Engineer: The target is a nucleoside triphosphate pyrophosphatase from Candidatus Gottesmanbacteria, possibly one domain of it, and the binder is a 65-residue minibinder.

Target sequence: MIKVILASASLGRKKMLSYLNVPFNIISSTVEEEKIIGKDPLDTLTLRARLKAENVSDRLARAALTKGSVTSYLILSADSGAILDRQLIGKPKDRSDAVKILTQLSGCTHLFATAVYIIKIDINKSISKEVIQEGFAESLVTFRKLSRQDISSYLSLTDYTRYAGSYALVSAQDFITNIKGSTSNVIGLPLEIIIPIFKKYNFFKPKSTKSQ

Starting binder: MDRSDFESVRRRRVKDPDGEPIDIYALPLMRVRDDGRSYLYQYFAFEDDGGRLRVFPVLVARIDR

Predicted structure:
């Protein structure tokens, strides 16, 4: 049996993955993501997702070997960012930074990207490791023009430091006039990438009925 | 919802790790009113190996009005 691990502390990713009705556990990485910079915005997201998945997989493999466990894990990680003018816009450091970011996104179309990295490890006296997925999803997100009051009101009601671009799709619907591409990507976990992998491993087994 | 609801909407053909093609359907965001509140949903679907349509109703937002 393969155990699914979400290598993320993100509540949005947890909720998104839970919609698939596949059991999983959460183990957060210890990677200092902000210090990881790639060649460009998409490479940065991919590198961050990879290092987070590797951090969690190495810790799980080490723990399982120490216990002499025979087990398999599928470890999923993701990293998301808003991209405008080829610049990666991450999480704001404080309210002033969040105001600046939302002002930049105001009246513009930006790219929202989520890199996904998935590792399968099999532990039976030794470790077998396979990269199942290294890819990303992209969506074009268009904001209406935002007043200073729009931004101030939004930030007062939102835990903005948690979100790339200072916004979460679930709370920013009033700002958004159009999304071209996956909404699950903008939430932070593109189901179009996850579903094929879960189908390959037969995680969508029929249950007699789901009603309870 | 049934297959006909999904066949006229966005389809993304992707491949599993073995190269097997899978169609994943996503409806546009659907605004649903209930009890004076508005909710935004997106429904995802794919066909499993048994030919059954697997549907995932995802709540995207609650709108306070």
């Amino acid at each position: 049996m393969i155990k699914v691990i979400l290598a993320s502390a993100s509540l949005g990713r947890k909720k998104m993955l839970s919609y698939l009705n596949v059991p999983f556990n959460i183990i957060s990485s210890t990677v200092e993501e902000e210090k990881i910079i790639g060649k460009d915005p998409l490479d940065t997201l991919t590198l961050r997702a990879r290092l987070k998945a590797e951090n969690v997989s190495d810790r799980l493999a080490r723990a399982a070997l120490t216990k002499g466990s025979v087990t398999s894990y599928l470890i999923l990680s993701a990293d998301s960012g808003a991209i405008l003018d080829r610049q990666l816009i991450g999480k704001p450091k404080d309210r002033s930074d969040a105001v600046k970011i939302l002002t930049q996104l105001s009246g513009c179309t930006h790219l929202f990207a989520t890199a996904v990295y998935i590792i399968k490890i099999d532990i039976n006296k030794s470790i077998s490791k396979e990269v199942i997925q290294e890819g990303f999803a992209e969506s074009l997100v268009t904001f209406r023009k935002l007043s200073r009051q729009d931004i101030s009101s939004y930030l007062s009601l939102t835990d903005y430091t948690r979100y790339a671009g200072s916004y979460a799709l679930v709370s920013a619907q009033d700002f958004i006039t159009n999304i071209k591409g996956s909404t699950s990507n903008v939430i932070g976990l593109p189901l179009e990438i996850i579903i094929p992998i879960f189908k390959k491993y037969n995680f969508f087994k029929p249950k007699s009925t789901k009603s309870q | 919802m049934d297959r006909s609801d999904f066949e006229s909407v966005r389809r993304r053909r992707v491949k599993d790790p073995d190269g097997e093609p899978i169609d994943i359907y996503a409806l546009p965001l659907m605004r649903v009113r209930d009890d004076g509140r508005s909710y935004l949903y997106q429904y995802f679907a794919f066909e499993d190996d048994g030919g059954r349509l697997r549907v995932f109703p995802v709540l995207v937002a609650r709108i306070d009005r």

Where does the binder sit?

Analyst: Its beta strands lie across a mostly helical site, which includes the target's hydrophobic M16, Y19, L20, I195, P196 and F204, polar T183, and charged E192, K199 and K200. Every structure and binding verdict here comes from computation, with no experimental measurement behind it.

Engineer: The starting design is our baseline. Binder I22 rests on target P196 and K199, and binder V58 on target M16 and Y19. Does I22W/V58K favour or disfavour binding?

Analyst: It disfavours predicted binding, so the baseline stays. The variant has no reliable pose. Tryptophan may be too bulky, or lysine's charge may suit a hydrophobic patch poorly, but their effects cannot be separated.

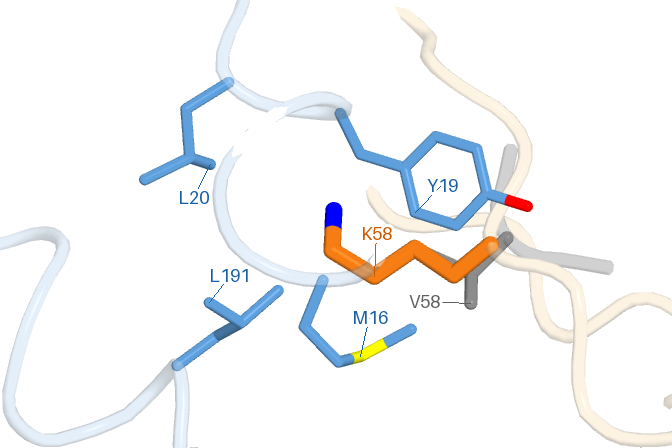
V58K, with the old side chain gray, the new one orange, and target M16, Y19, L20 and L191 blue. Each close-up shows one of several predicted models, with close polar atoms joined by dashes; the text goes by what most predictions agree on, which may be fewer bonds.

Engineer: Binder D16, in the first strand, touches target P196. Is the D16K variant worse at binding than the baseline?

Analyst: No, they are predicted to be comparable, and aspartate stays. Lysine finds no lasting partner. Other contacts shift, with losses around the first strand perhaps offset by gains such as a hydrogen bond from binder E47's backbone to target K199.

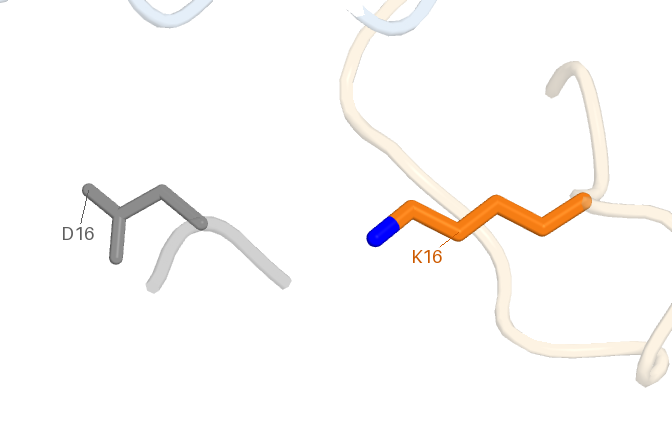
D16K, with the old binder laid onto the new pose.

Engineer: In the fifth strand, binder L59 makes a backbone hydrogen bond to target Y19. Is L59N enhancing, neutral or detrimental for affinity?

Analyst: Detrimental, by prediction, so it is dropped. The binder can no longer be placed with confidence. Asparagine offers the same backbone atoms, so that hydrogen bond does not explain the result.

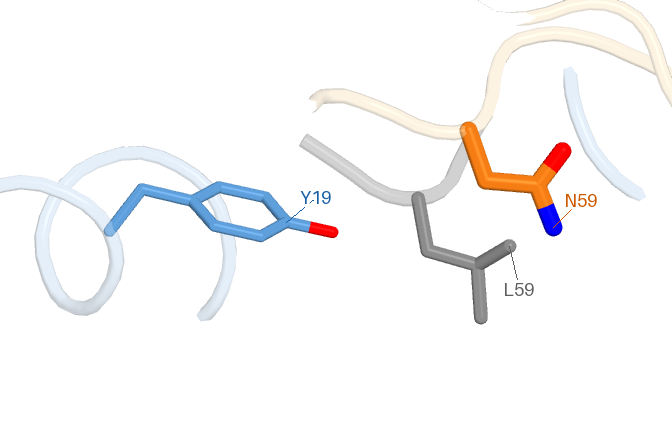
L59N beside target Y19.

Engineer: Binder Q42, in the fourth strand, lies against target T183 and hydrogen-bonds to it. Does Q42G favour binding?

Analyst: It disfavours binding in the model, and glutamine stays. No dependable pose emerges. Glycine has no side chain to reach the threonine, and its flexibility may also loosen the strand.

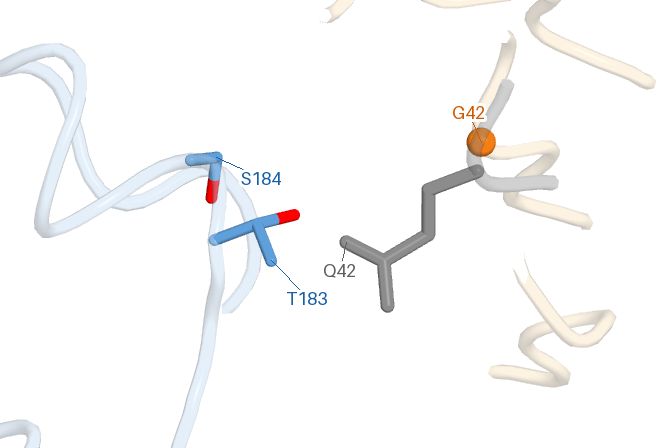
Q42G with target T183 and S184.

Engineer: Binder R10, in the first strand, contacts target G181. Does R10N bind worse than the baseline?

Analyst: No, it is predicted to bind better and becomes the baseline. Asparagine makes no consistent target contact, so the contacts leave the gain unexplained. Possibly a long, positive side chain is unwelcome near target K180.

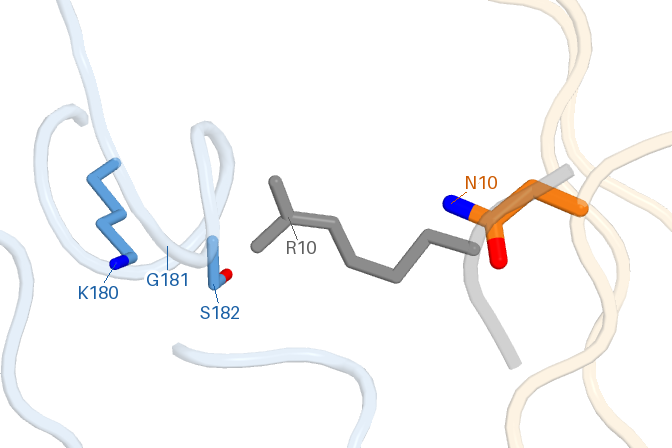
R10N with target K180, G181 and S182.

Engineer: Binder R54, in the fifth strand, touches target F204 and hydrogen-bonds to the backbones of target L20 and K205. How would you classify R54V?

Analyst: Neutral for computed affinity, and it is not kept. Valine has no steady partner, but binder R52 picks up the backbone of target F204 and touches target P206, which may compensate.

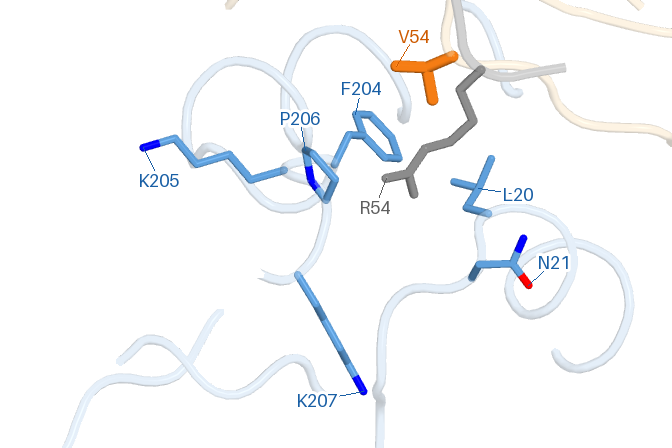
R54V with target residues including L20, F204, K205 and P206.

Engineer: In this baseline, binder F44 in the fourth strand only grazes target T183. Does F44W favour or disfavour binding?

Analyst: It favours predicted binding and joins R10N in the baseline. Tryptophan settles against target S184, L191 and I195. Its larger ring system probably covers hydrophobic surface that phenylalanine reaches poorly.

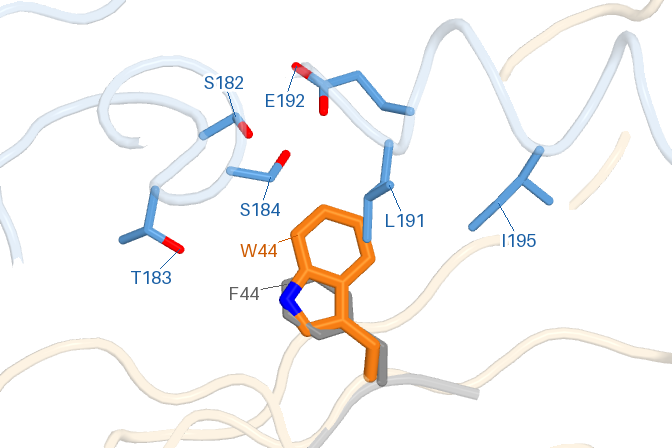
F44W with target residues including T183, S184, L191 and I195.

Engineer: Binder P57, in the fifth strand, just brushes target Y19. Is P57M worse at binding?

Analyst: No, the predictions are comparable, so the baseline holds. Methionine also only brushes Y19, apparently adding little surface, while binder D18 stops packing against target K200.

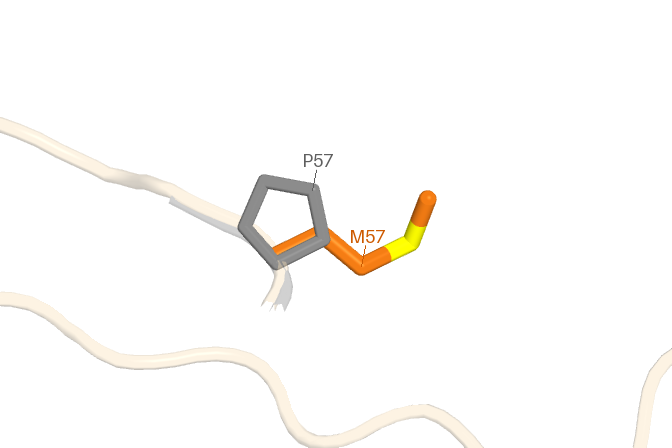
P57M on the binder, with no target residue close enough to draw.

Engineer: Binder A26, in the second strand, has no regular target contact, while F56, in the fifth, lies against target Y19, L20 and L191. How would you classify A26E/F56H?

Analyst: Detrimental to modelled affinity, and neither mutation is kept. Glutamate finds no partner. Histidine retains L20 and hydrogen-bonds to Y19's backbone but loses L191, and contacts elsewhere with target Q173 and P196 lapse. A polar ring may suit this greasy patch poorly, though the added charge could also be responsible.

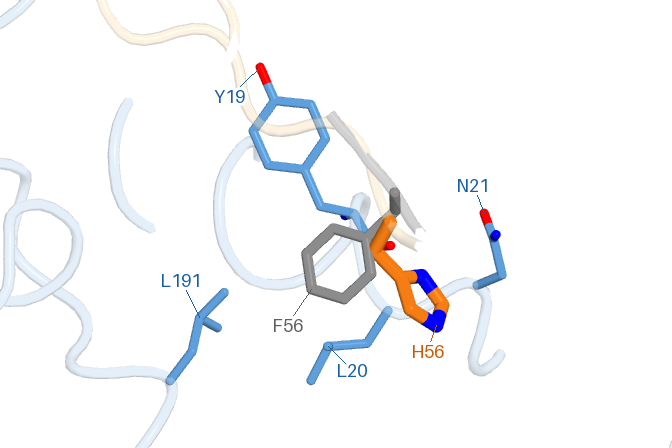
F56H with target Y19, L20, N21 and L191.

Engineer: Binder Q42 still hydrogen-bonds to target T183. Does Q42Y favour or disfavour binding?

Analyst: It strongly disfavours predicted binding and is discarded. There is no trustworthy pose to inspect. Since glycine and tyrosine both lose, glutamine's particular length and amide group probably matter here.

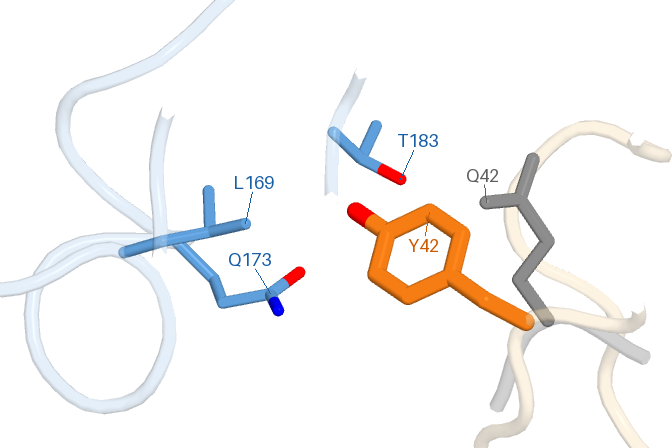
Q42Y with target L169, Q173 and T183.

Engineer: Binder L27 sits in a loop without a stable target contact. Is L27A worse at binding?

Analyst: No, they are comparable in the model, and leucine stays. Alanine makes no stable contact either, which probably explains the tolerance, although binder D18 loses its packing against target K200.

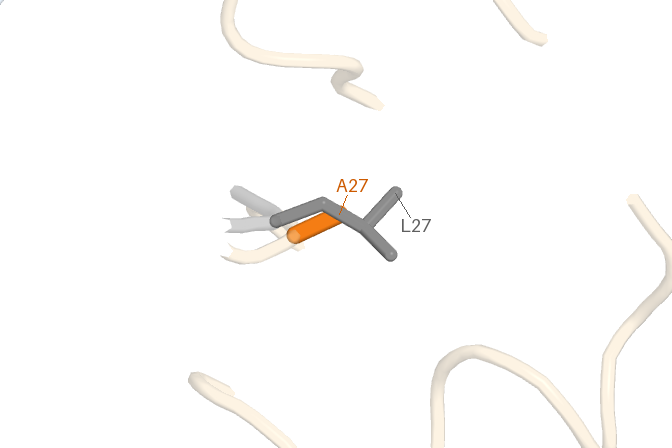
L27A on the binder, with no target residue in drawing range.

Engineer: Back to binder F56, against target Y19, L20 and L191. Is F56L enhancing, neutral or detrimental?

Analyst: Neutral for predicted affinity, so phenylalanine remains. Leucine only skims those residues. Binder R54 loses its hydrogen bond to target L20, while binder W44 gains contact with target E192. A smaller hydrophobic side chain seems adequate here.

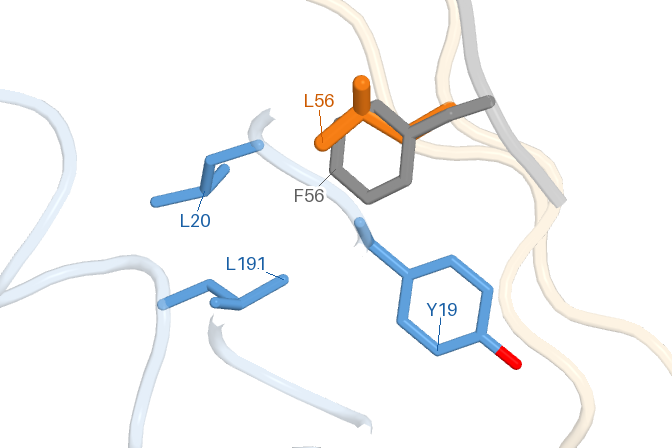
F56L with target Y19, L20 and L191.

Engineer: Binder R12, in the first strand, leans on target E192. Binder R54 touches target F204 and hydrogen-bonds to target L20's backbone. Does R12F/R54L favour or disfavour binding?

Analyst: It favours computed binding, and both mutations enter the baseline. Phenylalanine spans target S182 and E192, while leucine keeps F204 without the hydrogen bond. Binder F46 gains contact with target K199 as the backbones of binder E47 and D48 release it. Broader packing or reduced positive charge may help, but neither mutation can take the credit alone.

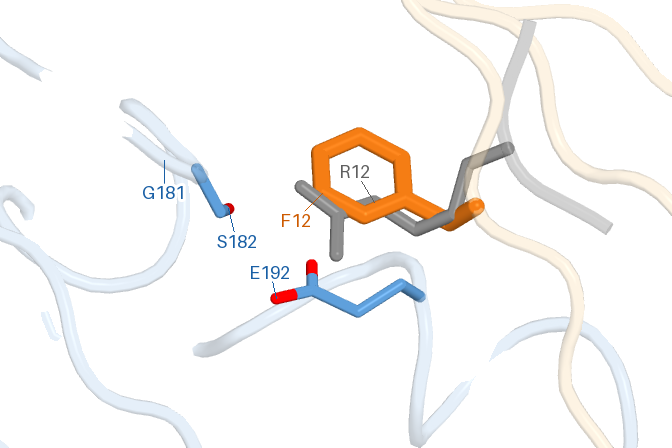
R12F with target G181, S182 and E192.

Engineer: Binder V60, in the fifth strand, rests on target L169. Does V60P bind worse than the baseline?

Analyst: Yes, far worse by prediction, so valine stays. The variant has no credible pose. Proline lacks a backbone amide hydrogen and restricts the chain's shape, so it probably distorts a strand that carries much of the interface.

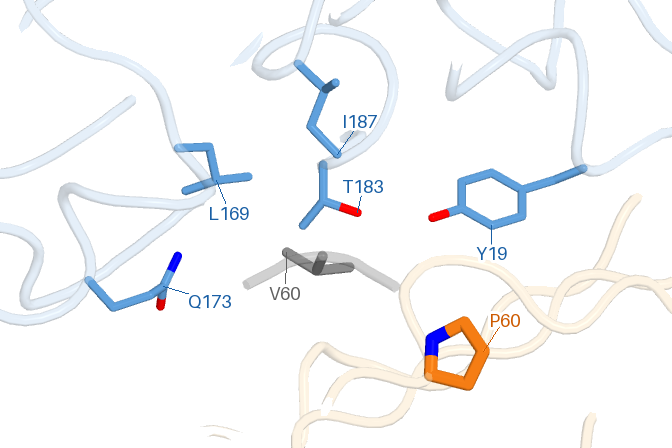
V60P laid onto the earlier design's pose, with target residues including Y19, L169 and Q173.

Engineer: Binder K15, in the first strand, hardly reaches target P196. Binder F46, in the fourth, nestles against target I195, K199 and F204. How would you classify K15I/F46Q?

Analyst: Strongly detrimental to predicted affinity, and the pair is dropped. The binder's placement becomes uncertain. Swapping a well-packed ring for a polar amide is the likelier cause, but this variant does not isolate it.

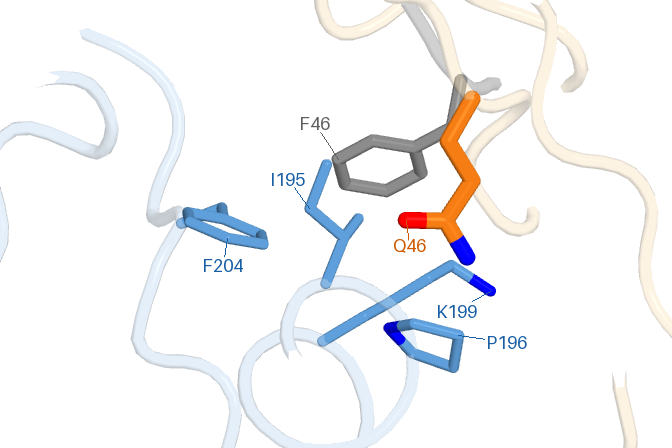
F46Q with target I195, P196, K199 and F204.

Engineer: Binder P57 still only grazes target Y19. With R12F/R54L now in the baseline, does P57M favour or disfavour binding?

Analyst: It favours predicted binding this time and is carried forward. Methionine itself scarcely meets Y19, but binder L59 regains its backbone hydrogen bond to that residue. Removing proline may let the strand adjust. The same mutation is neutral in the earlier baseline, so any benefit seems to depend on context.

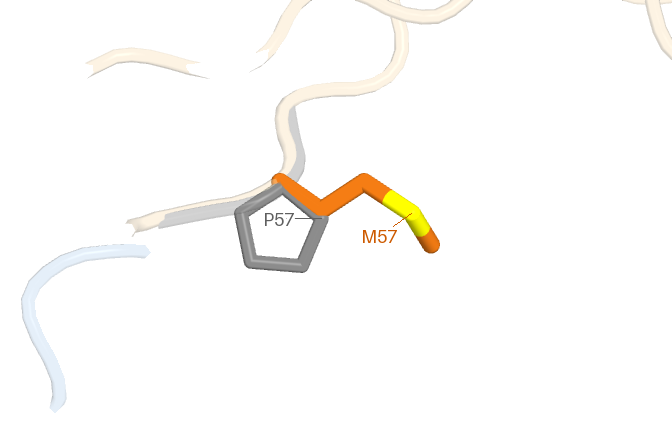
P57M in the binder carrying R12F/R54L, with no target residue near enough to draw.

Engineer: Binder I22, in the second strand, contacts target P196 and K199. Is I22V worse at binding?

Analyst: No, they are expected to be comparable, and isoleucine stays. Valine keeps both contacts, and binder D16 gains one with target K200. The smaller branched side chain seems to do the same job.

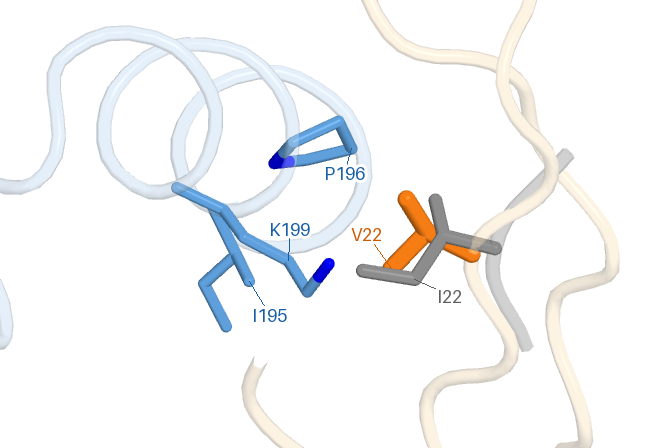
I22V with target I195, P196 and K199.

Engineer: Which design is best overall?

Analyst: The one carrying R10N/R12F/F44W/R54L/P57M. It is predicted to bind far better than the start, and its interface is modelled with confidence.

Final binder: MDRSDFESVNRFRVKDPDGEPIDIYALPLMRVRDDGRSYLYQYWAFEDDGGRLLVFMVLVARIDR

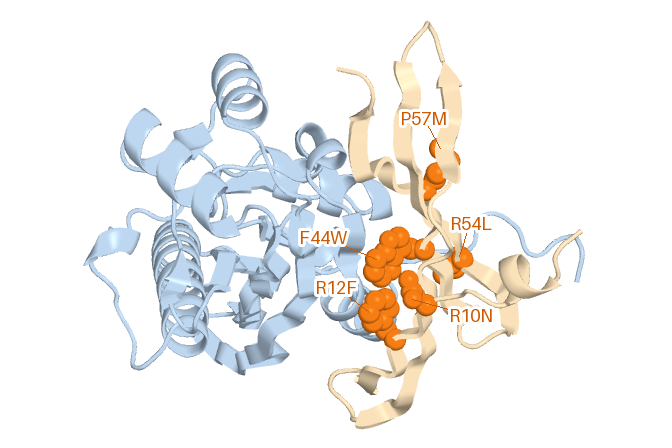
The whole final complex, with the target pale blue, the binder pale orange, and side chains that differ from the start as orange spheres.

Engineer: What does this target want from a binder?

Analyst: The predictions favour a largely hydrophobic sheet face laid over its helices. At binder position 44 they prefer tryptophan, which finally covers target S184, L191 and E192. Binder F46 and F56 both meet target I195 and F204, with leucine tolerated at 56. Branched hydrophobic side chains fill out the face: binder I22 and I24 around target P196, binder V58 on target M16 and Y19, and binder V60 on target L169.

Among polar contacts, the best supported is binder Q42 with target T183. Binder D18 and D49 form salt bridges with target K200 and K199 respectively, though no variant tests them. The predictions also favour asparagine over arginine at binder position 10, F12 and L54 as a pair, and methionine at 57 alongside that pair.

They disfavour proline at binder position 60, glycine or tyrosine at 42, and asparagine at 59. Polar or charged replacements at 46, 56 and 58, and extra bulk at 22, also look risky, although that evidence comes only from paired mutations.